# A nanobody against a Faecalibaculum PTS EIIB protein

The target was a PTS EIIB type-3 domain-containing protein from Faecalibaculum, possibly a single domain of it. The site combined a stretch of β-sheet, a neighbouring loop and a helical surface, with hydrophobic side chains lying among several glutamates.

Target sequence: MRRQTAGFDREQSRRNAGCIHKDLAALHLDNVCISRKPGQEGMDICTDRYKAMISFHDDIIELYIEERLTGALVYYLHFETYDYEESMNNLRSFFDVLLERKPVPGTECTAAEGMRILICCTSGITSSMYAQILQEKLEPAGVQVDARSYMMLEPADDQYDLILLAPQIRYALPDLQAQYGSDKVHMISAMDFATGSWSGLPLVS

Starting nanobody: QLQLVESGGGLVQAGGSMRLSCAASRNFIALKMGWHRQAPGKQRELVAKIIGGTTDYADSVKGRFTISRDNTKNTVYLQMNSLKVEDTAVYYCAAFSRAENGLYWGQGTQVTVSS

Structure prediction before any mutation:
Amino acid sequence: MRRQTAGFDREQSRRNAGCIHKDLAALHLDNVCISRKPGQEGMDICTDRYKAMISFHDDIIELYIEERLTGALVYYLHFETYDYEESMNNLRSFFDVLLERKPVPGTECTAAEGMRILICCTSGITSSMYAQILQEKLEPAGVQVDARSYMMLEPADDQYDLILLAPQIRYALPDLQAQYGSDKVHMISAMDFATGSWSGLPLVS
Amino acid sequence: QLQLVESGGGLVQAGGSMRLSCAASRNFIALKMGWHRQAPGKQRELVAKIIGGTTDYADSVKGRFTISRDNTKNTVYLQMNSLKVEDTAVYYCAAFSRAENGLYWGQGTQVTVSS
């Protein structure tokens, strides 16, 4: 039984969030409009194409990007700041999209017919949304995509062909690979998860 | 076919309160949901939106209206307090589907605020 919440250093997570908030408060970007709210809960960022938001709630950072013309939500990620390097990697993926340093990954994808995929996370809504997006794109191939909290994994879940971990639970990767196999268990990148894409995932036709 | 269904509208006296609800016709998950309204002879305007855990409001309703969601039911609510006659409008629920890359609307519910 894998229960990982007791081992987290909440004080370190808060210190990490504080450091990140301080760095972002000093941020200056050319040709970008940044609006910082009193009370330091985050910032709104506007470019010609995008309207974005960075929000802090204790040791949780929430990131989203909307396309200004259409209102489309093109990036969404929220995470606890337990791992400073992963937090910075998540922010890098956010700015890569916001500043158009990298294109939003494509969503064309092929998978073996009838493949069974499990998306794992700490909570349901963002992983369930990711699973829904992938399911709808893979429906013609008969692929089944489910979502589950990694705390609720069972031995019977070995029947899935792929078990894909949300970026927020990267710390669970070694234990889950040991339990279910390293060929089966993979990380979803922050970019793919946040944009609803799967360019880096091991899907096959 | 995904459909959004509003409920909770009706007649209310100025200064009163009302709560609107919006539910999907089937299971779906939207990180971005919101409420818009259209008064007679006016353009539809954003009232409130919620993206994940972050909310945003039109200036005209800040401090009086509250948007919230129930993640277990993927239902969005609009609590409207200190209602004014100028809040009279048809209120529409909206949700953005990333899977279909499109915005979905409810059929609307009438809110009438009498003086």

Nothing was measured in the laboratory: every structure and effect described here came from a computational prediction. Residues are numbered sequentially along each chain, not by an antibody scheme.

In the starting model, the binder's CDR2 lay against the sheet, while CDR1 and CDR3 reached both the helices and the loop around target Leu73. Binder Lys32 and Lys49 formed salt bridges with target Glu66. Each variant was built on the best design so far, called the template, and compared with it.

## CDR3 and CDR1 along the helices and loop

R98L was predicted to weaken binding severely. In the template, Arg98 of CDR3 had rested against target Met129, Ile133 and Thr195 and hydrogen-bonded to the backbone of Ala194 and Thr195. A leucine side chain cannot make such bonds, which may have mattered in this background, but the variant gave no reliable pose in which to check. The template was kept.

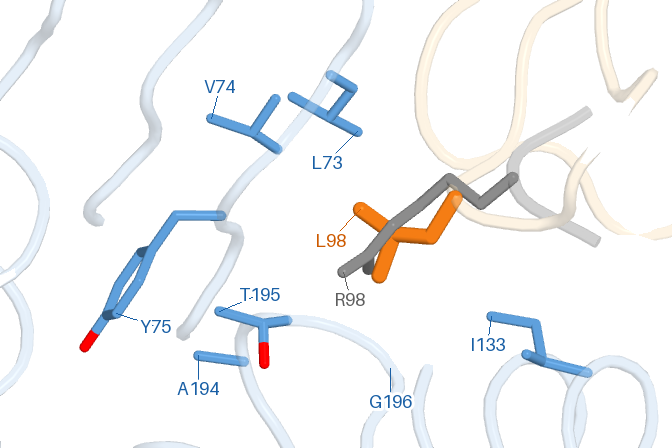
R98L is shown with the old side chain in gray, the new one in orange and target residues, including Ile133, Ala194 and Thr195, in blue. These views use one predicted model apiece and draw its polar contacts as dashes; the text follows the consensus of the predictions, so the two can differ.

F28I/L31Y, in CDR1, came out level in the prediction and was not adopted. Binder Leu31 had contacted target Leu73, Tyr76, Thr126 and Met129, whereas Tyr31 hydrogen-bonded to Glu136. Ile28 grazed target Gln132, where Phe28 had lacked a steady partner, and the backbone of binder Asn27 and Ala30 bonded to that glutamine. The new polar contacts may have offset the lost packing.

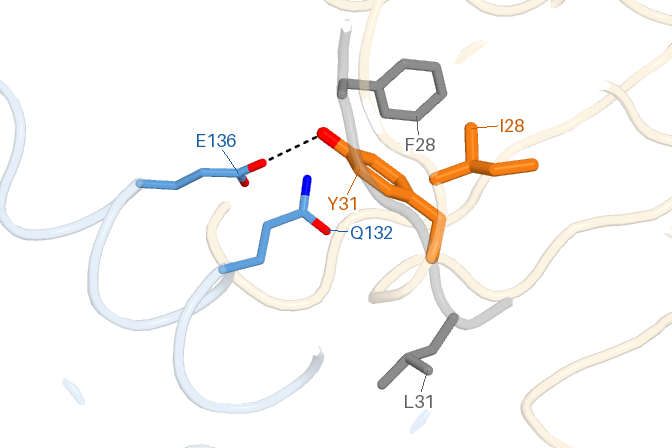
F28I/L31Y is shown near target Gln132 and Glu136, with the old binder superimposed on the new pose.

L103W was predicted to strengthen binding and became the template. Leu103 in CDR3 had made no lasting contact, but the tryptophan lay against target Gly71 and hydrogen-bonded to the backbone of Thr70. An indole offers a broad face and an NH donor, which probably suited this exposed loop backbone. Binder Ala99 also gained a backbone hydrogen bond to target Lys137.

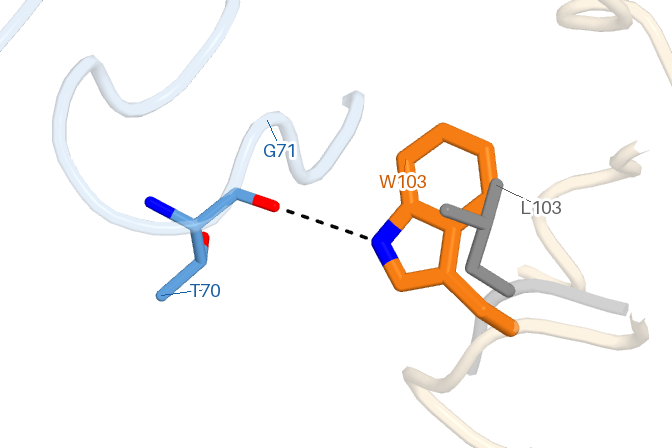
L103W is shown beside target Thr70 and Gly71.

I29L left predicted binding about unchanged, and the template stayed. Binder Ile29 had touched target Ile125, Ser128 and Met129, with a backbone hydrogen bond to Gln132. Leucine kept only the Ser128 and Met129 contacts, suggesting that the exact fit here mattered little.

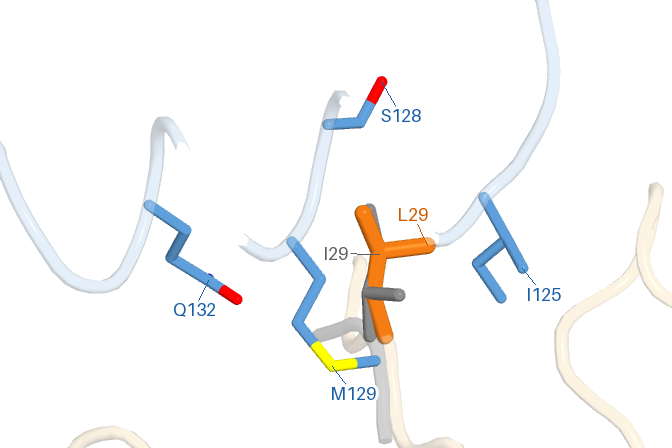
I29L is shown with target Ile125, Ser128, Met129 and Gln132.

F28I/E100Q came out ahead in the prediction, and both replacements were carried forward. Binder Glu100 had sat near the like charge of target Glu136, which neutral Gln100 merely brushed. Ile28 lost the faint contact of Phe28 with target Gln132. Elsewhere in CDR1, Arg26 gained a salt bridge to target Glu139 and Ala30 settled against Met129 and Gln132, while Ile29 lost contacts. Either relief of repulsion or the CDR1 rearrangement could have helped, so neither replacement could be credited alone.

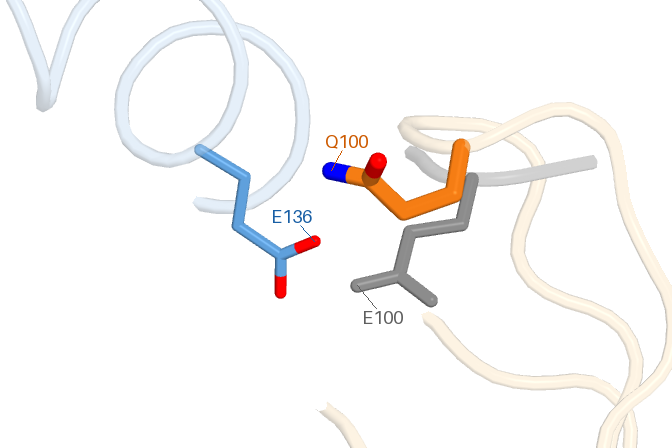
The E100Q replacement is shown next to target Glu136.

L31Y, now made alone, was predicted to strengthen binding and joined the template. In this background binder Leu31 had no steady contact, whereas tyrosine both packed against target Glu136 and hydrogen-bonded to it. Binder Arg26 gained a salt bridge to the same glutamate, and the Asn27 backbone bonded to target Gln132. Unlike in the earlier pairing, no leucine packing was sacrificed, which may explain the different outcome.

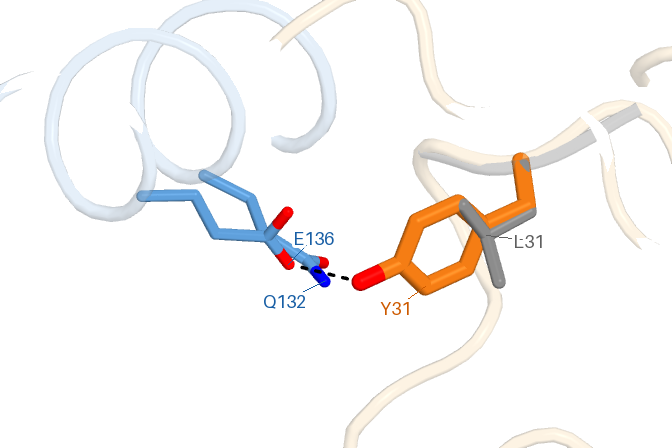
L31Y is shown with target Gln132 and Glu136.

## The hydrophobic surface around target Leu73

R98W came out behind in the prediction and was dropped. Binder Arg98 now lay on target Leu73 and Ile133 and bonded to the Ala194 backbone. Tryptophan bonded to the Leu73 backbone instead and spread across target Val74, Tyr75, Tyr76, Met129, Thr195 and Gly196 as well, while binder Lys32 lost its packing on Leu73. The bulky ring may have crowded this region, so more contact did not mean a better fit.

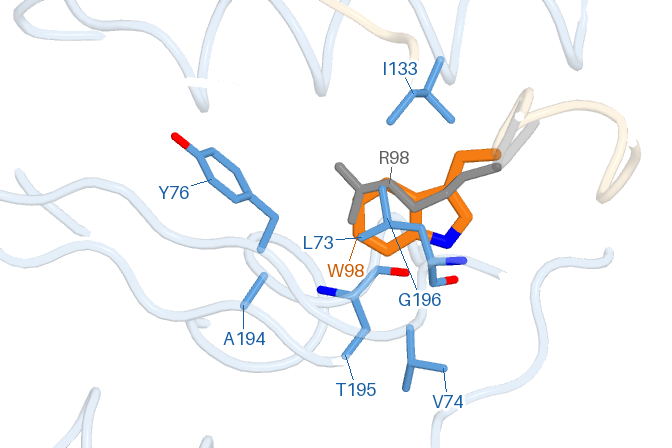
R98W is shown among target residues including Leu73, Tyr76, Ile133 and Thr195.

R98V made no appreciable difference to predicted binding, and arginine stayed. Valine preserved the packing on target Leu73 and Ile133 without the bond to Ala194. Modest hydrophobic contact therefore seemed sufficient in this template.

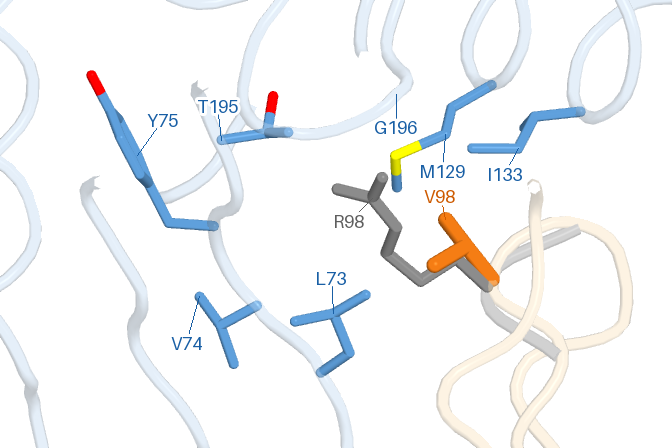
R98V is shown with nearby target residues including Leu73, Met129 and Ile133.

A30W/I51K fell far behind in the prediction and was discarded. Binder Ala30 had fitted against target Met129 and Gln132, and Ile51 in CDR2 against Tyr64, Glu66, Leu73 and Tyr76. The variant could not be placed with confidence. Tryptophan may have been too large beside the helix, or lysine may have buried a charge in a largely nonpolar patch, but the two effects could not be separated.

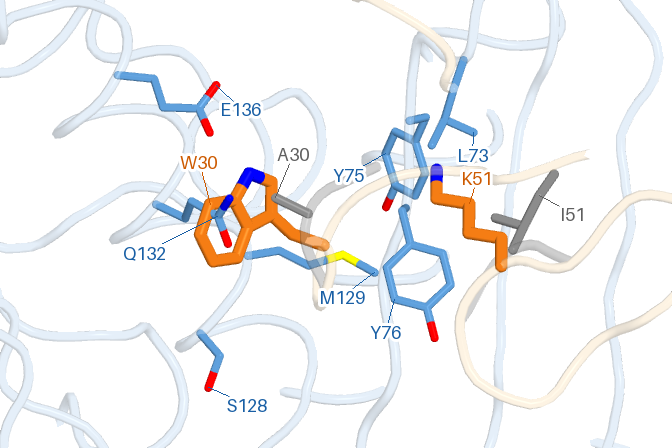
A30W/I51K is overlaid on the template's pose, near target Leu73, Tyr76, Met129 and Gln132.

R98L, repeated on the current template, came out even in the prediction and was not retained. Like valine, leucine kept the contacts with target Leu73 and Ile133 and gave up the Ala194 bond. Binder Trp103 also lost its bond to target Thr70. The contrast with the starting design suggested that the intervening replacements had made the interface less dependent on arginine.

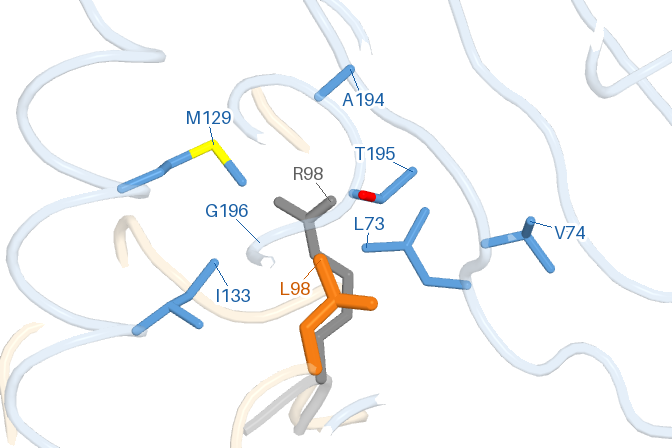
R98L is shown near target Leu73, Ile133 and Ala194.

F96V was predicted to weaken binding greatly, so the template stood. Phe96 in CDR3 had covered target Ala72 and Leu73, whereas valine scarcely reached Gly71 and Leu73. New CDR1 contacts with the helix did not compensate. Hydrophobicity alone was apparently insufficient without the size to reach the loop.

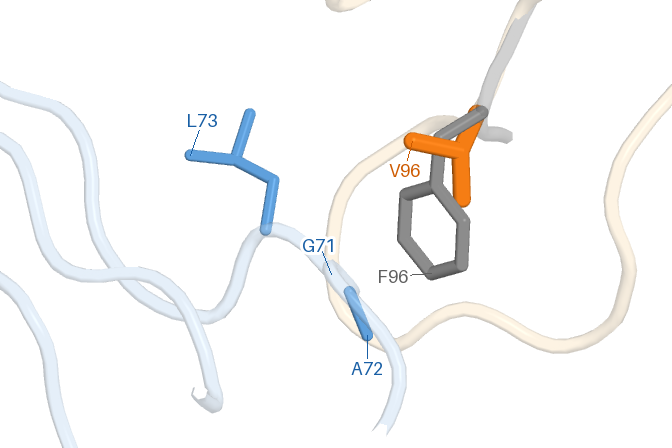
F96V is shown facing target Gly71, Ala72 and Leu73.

## The sheet, the acidic patches and the loop

With T54P, predicted binding stayed about the same, as did the template. Thr54 in CDR2 had packed against target Met53 and Tyr64 and hydrogen-bonded to Glu62. Proline lost that bond but lay against each of these residues, suggesting that compact packing could stand in for the hydroxyl.

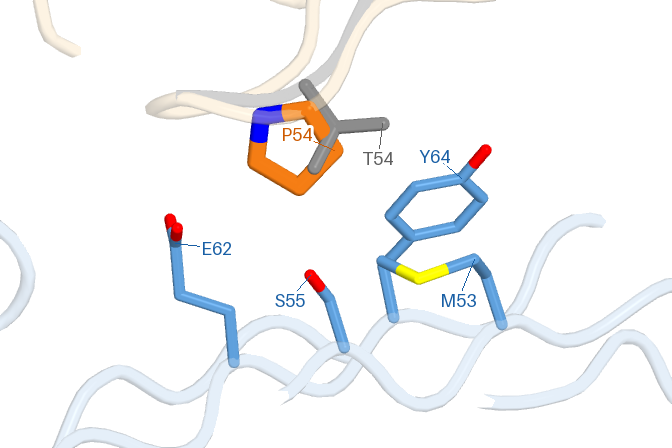
T54P is shown with target Met53, Ser55, Glu62 and Tyr64.

Q100E, a reversion, was neutral in the prediction and was not taken up. Binder Gln100 had only skimmed target Glu136, and the restored glutamate had no steady contact. Charge at this position thus seemed unimportant in this template, another reason not to assign the earlier gain to E100Q alone.

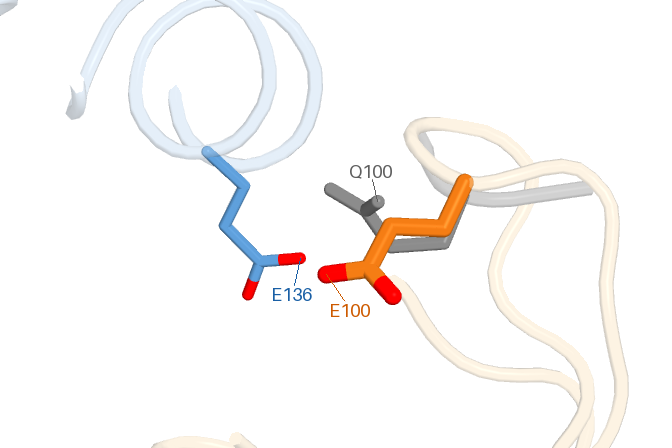
Q100E is shown with target Glu136.

G53N came out level with the template in the prediction, and glycine remained. Asparagine kept this CDR2 position's backbone hydrogen bond to target Glu62 and added a bond to His78. Such bonds compete with water, perhaps explaining why this one brought no evident benefit.

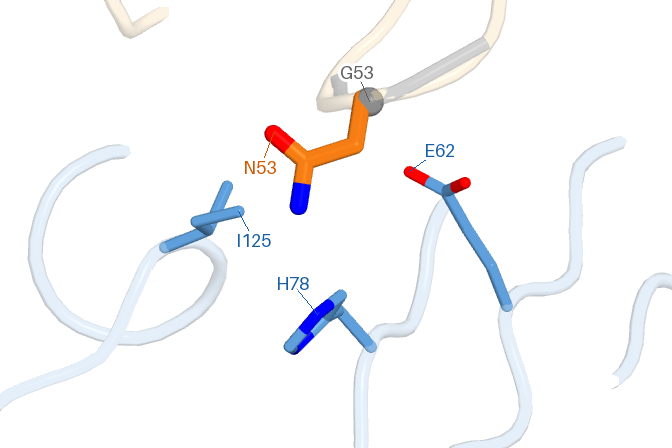
G53N is shown near target Glu62, His78 and Ile125.

R26K/F96W was predicted neither to strengthen nor to weaken binding appreciably, and was set aside. Binder Arg26 had formed salt bridges with target Glu136 and Glu139, while lysine only grazed Glu136. Trp96 covered target Ala72 and Leu73 as phenylalanine had, consistent with a preference for a large ring. Both replacements may have been harmless, or their effects may have cancelled.

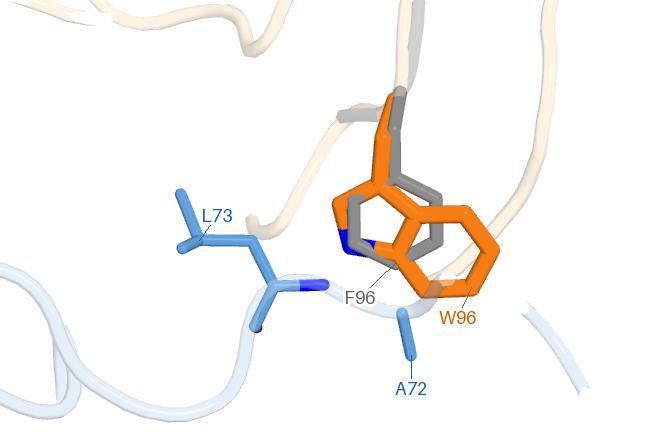
The F96W replacement is shown against target Ala72 and Leu73.

## The interface as a whole

The best design carried F28I/L31Y/E100Q/L103W. It came out far ahead of the starting nanobody in the prediction, with a confidently modelled interface.

Final nanobody: QLQLVESGGGLVQAGGSMRLSCAASRNIIAYKMGWHRQAPGKQRELVAKIIGGTTDYADSVKGRFTISRDNTKNTVYLQMNSLKVEDTAVYYCAAFSRAQNGWYWGQGTQVTVSS

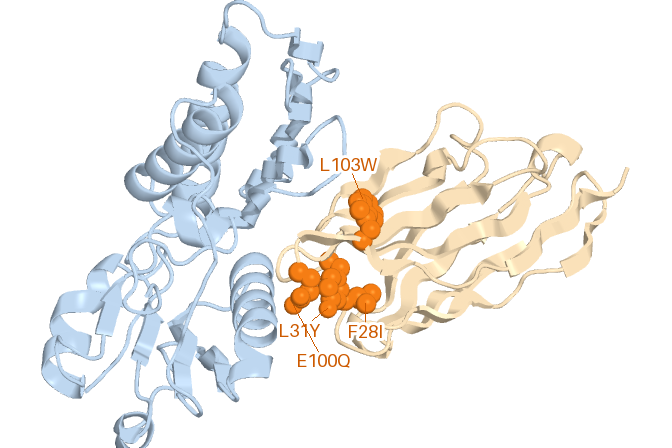
The final complex is shown with the target in pale blue, the binder in pale orange and the side chains that differ from the start as orange spheres.

The predictions favored large aromatic side chains against the target loop from Thr70 to Leu73: phenylalanine, or probably tryptophan, at binder position 96, and tryptophan at 103. On the helical side, they favored Tyr31 as a hydrogen-bond partner for target Glu136 once the other replacements were present. Binder Arg26 paired with the glutamates there, though it was not shown to be essential. Position 98 accepted arginine, valine or leucine in the final background, but arginine was the safer choice, given how leucine fared at the start.

On the sheet, the favored model kept binder Ile51 in its hydrophobic patch, with salt bridges from Lys32 and Lys49 to target Glu66 and from Asp56 to target Lys51; these charged residues were never varied. Binder positions 29, 53, 54 and 100 tolerated the replacements tried. The predictions argued against shrinking Phe96 to valine, placing tryptophan at 98, and combining a bulky residue at 30 with a positive charge at 51.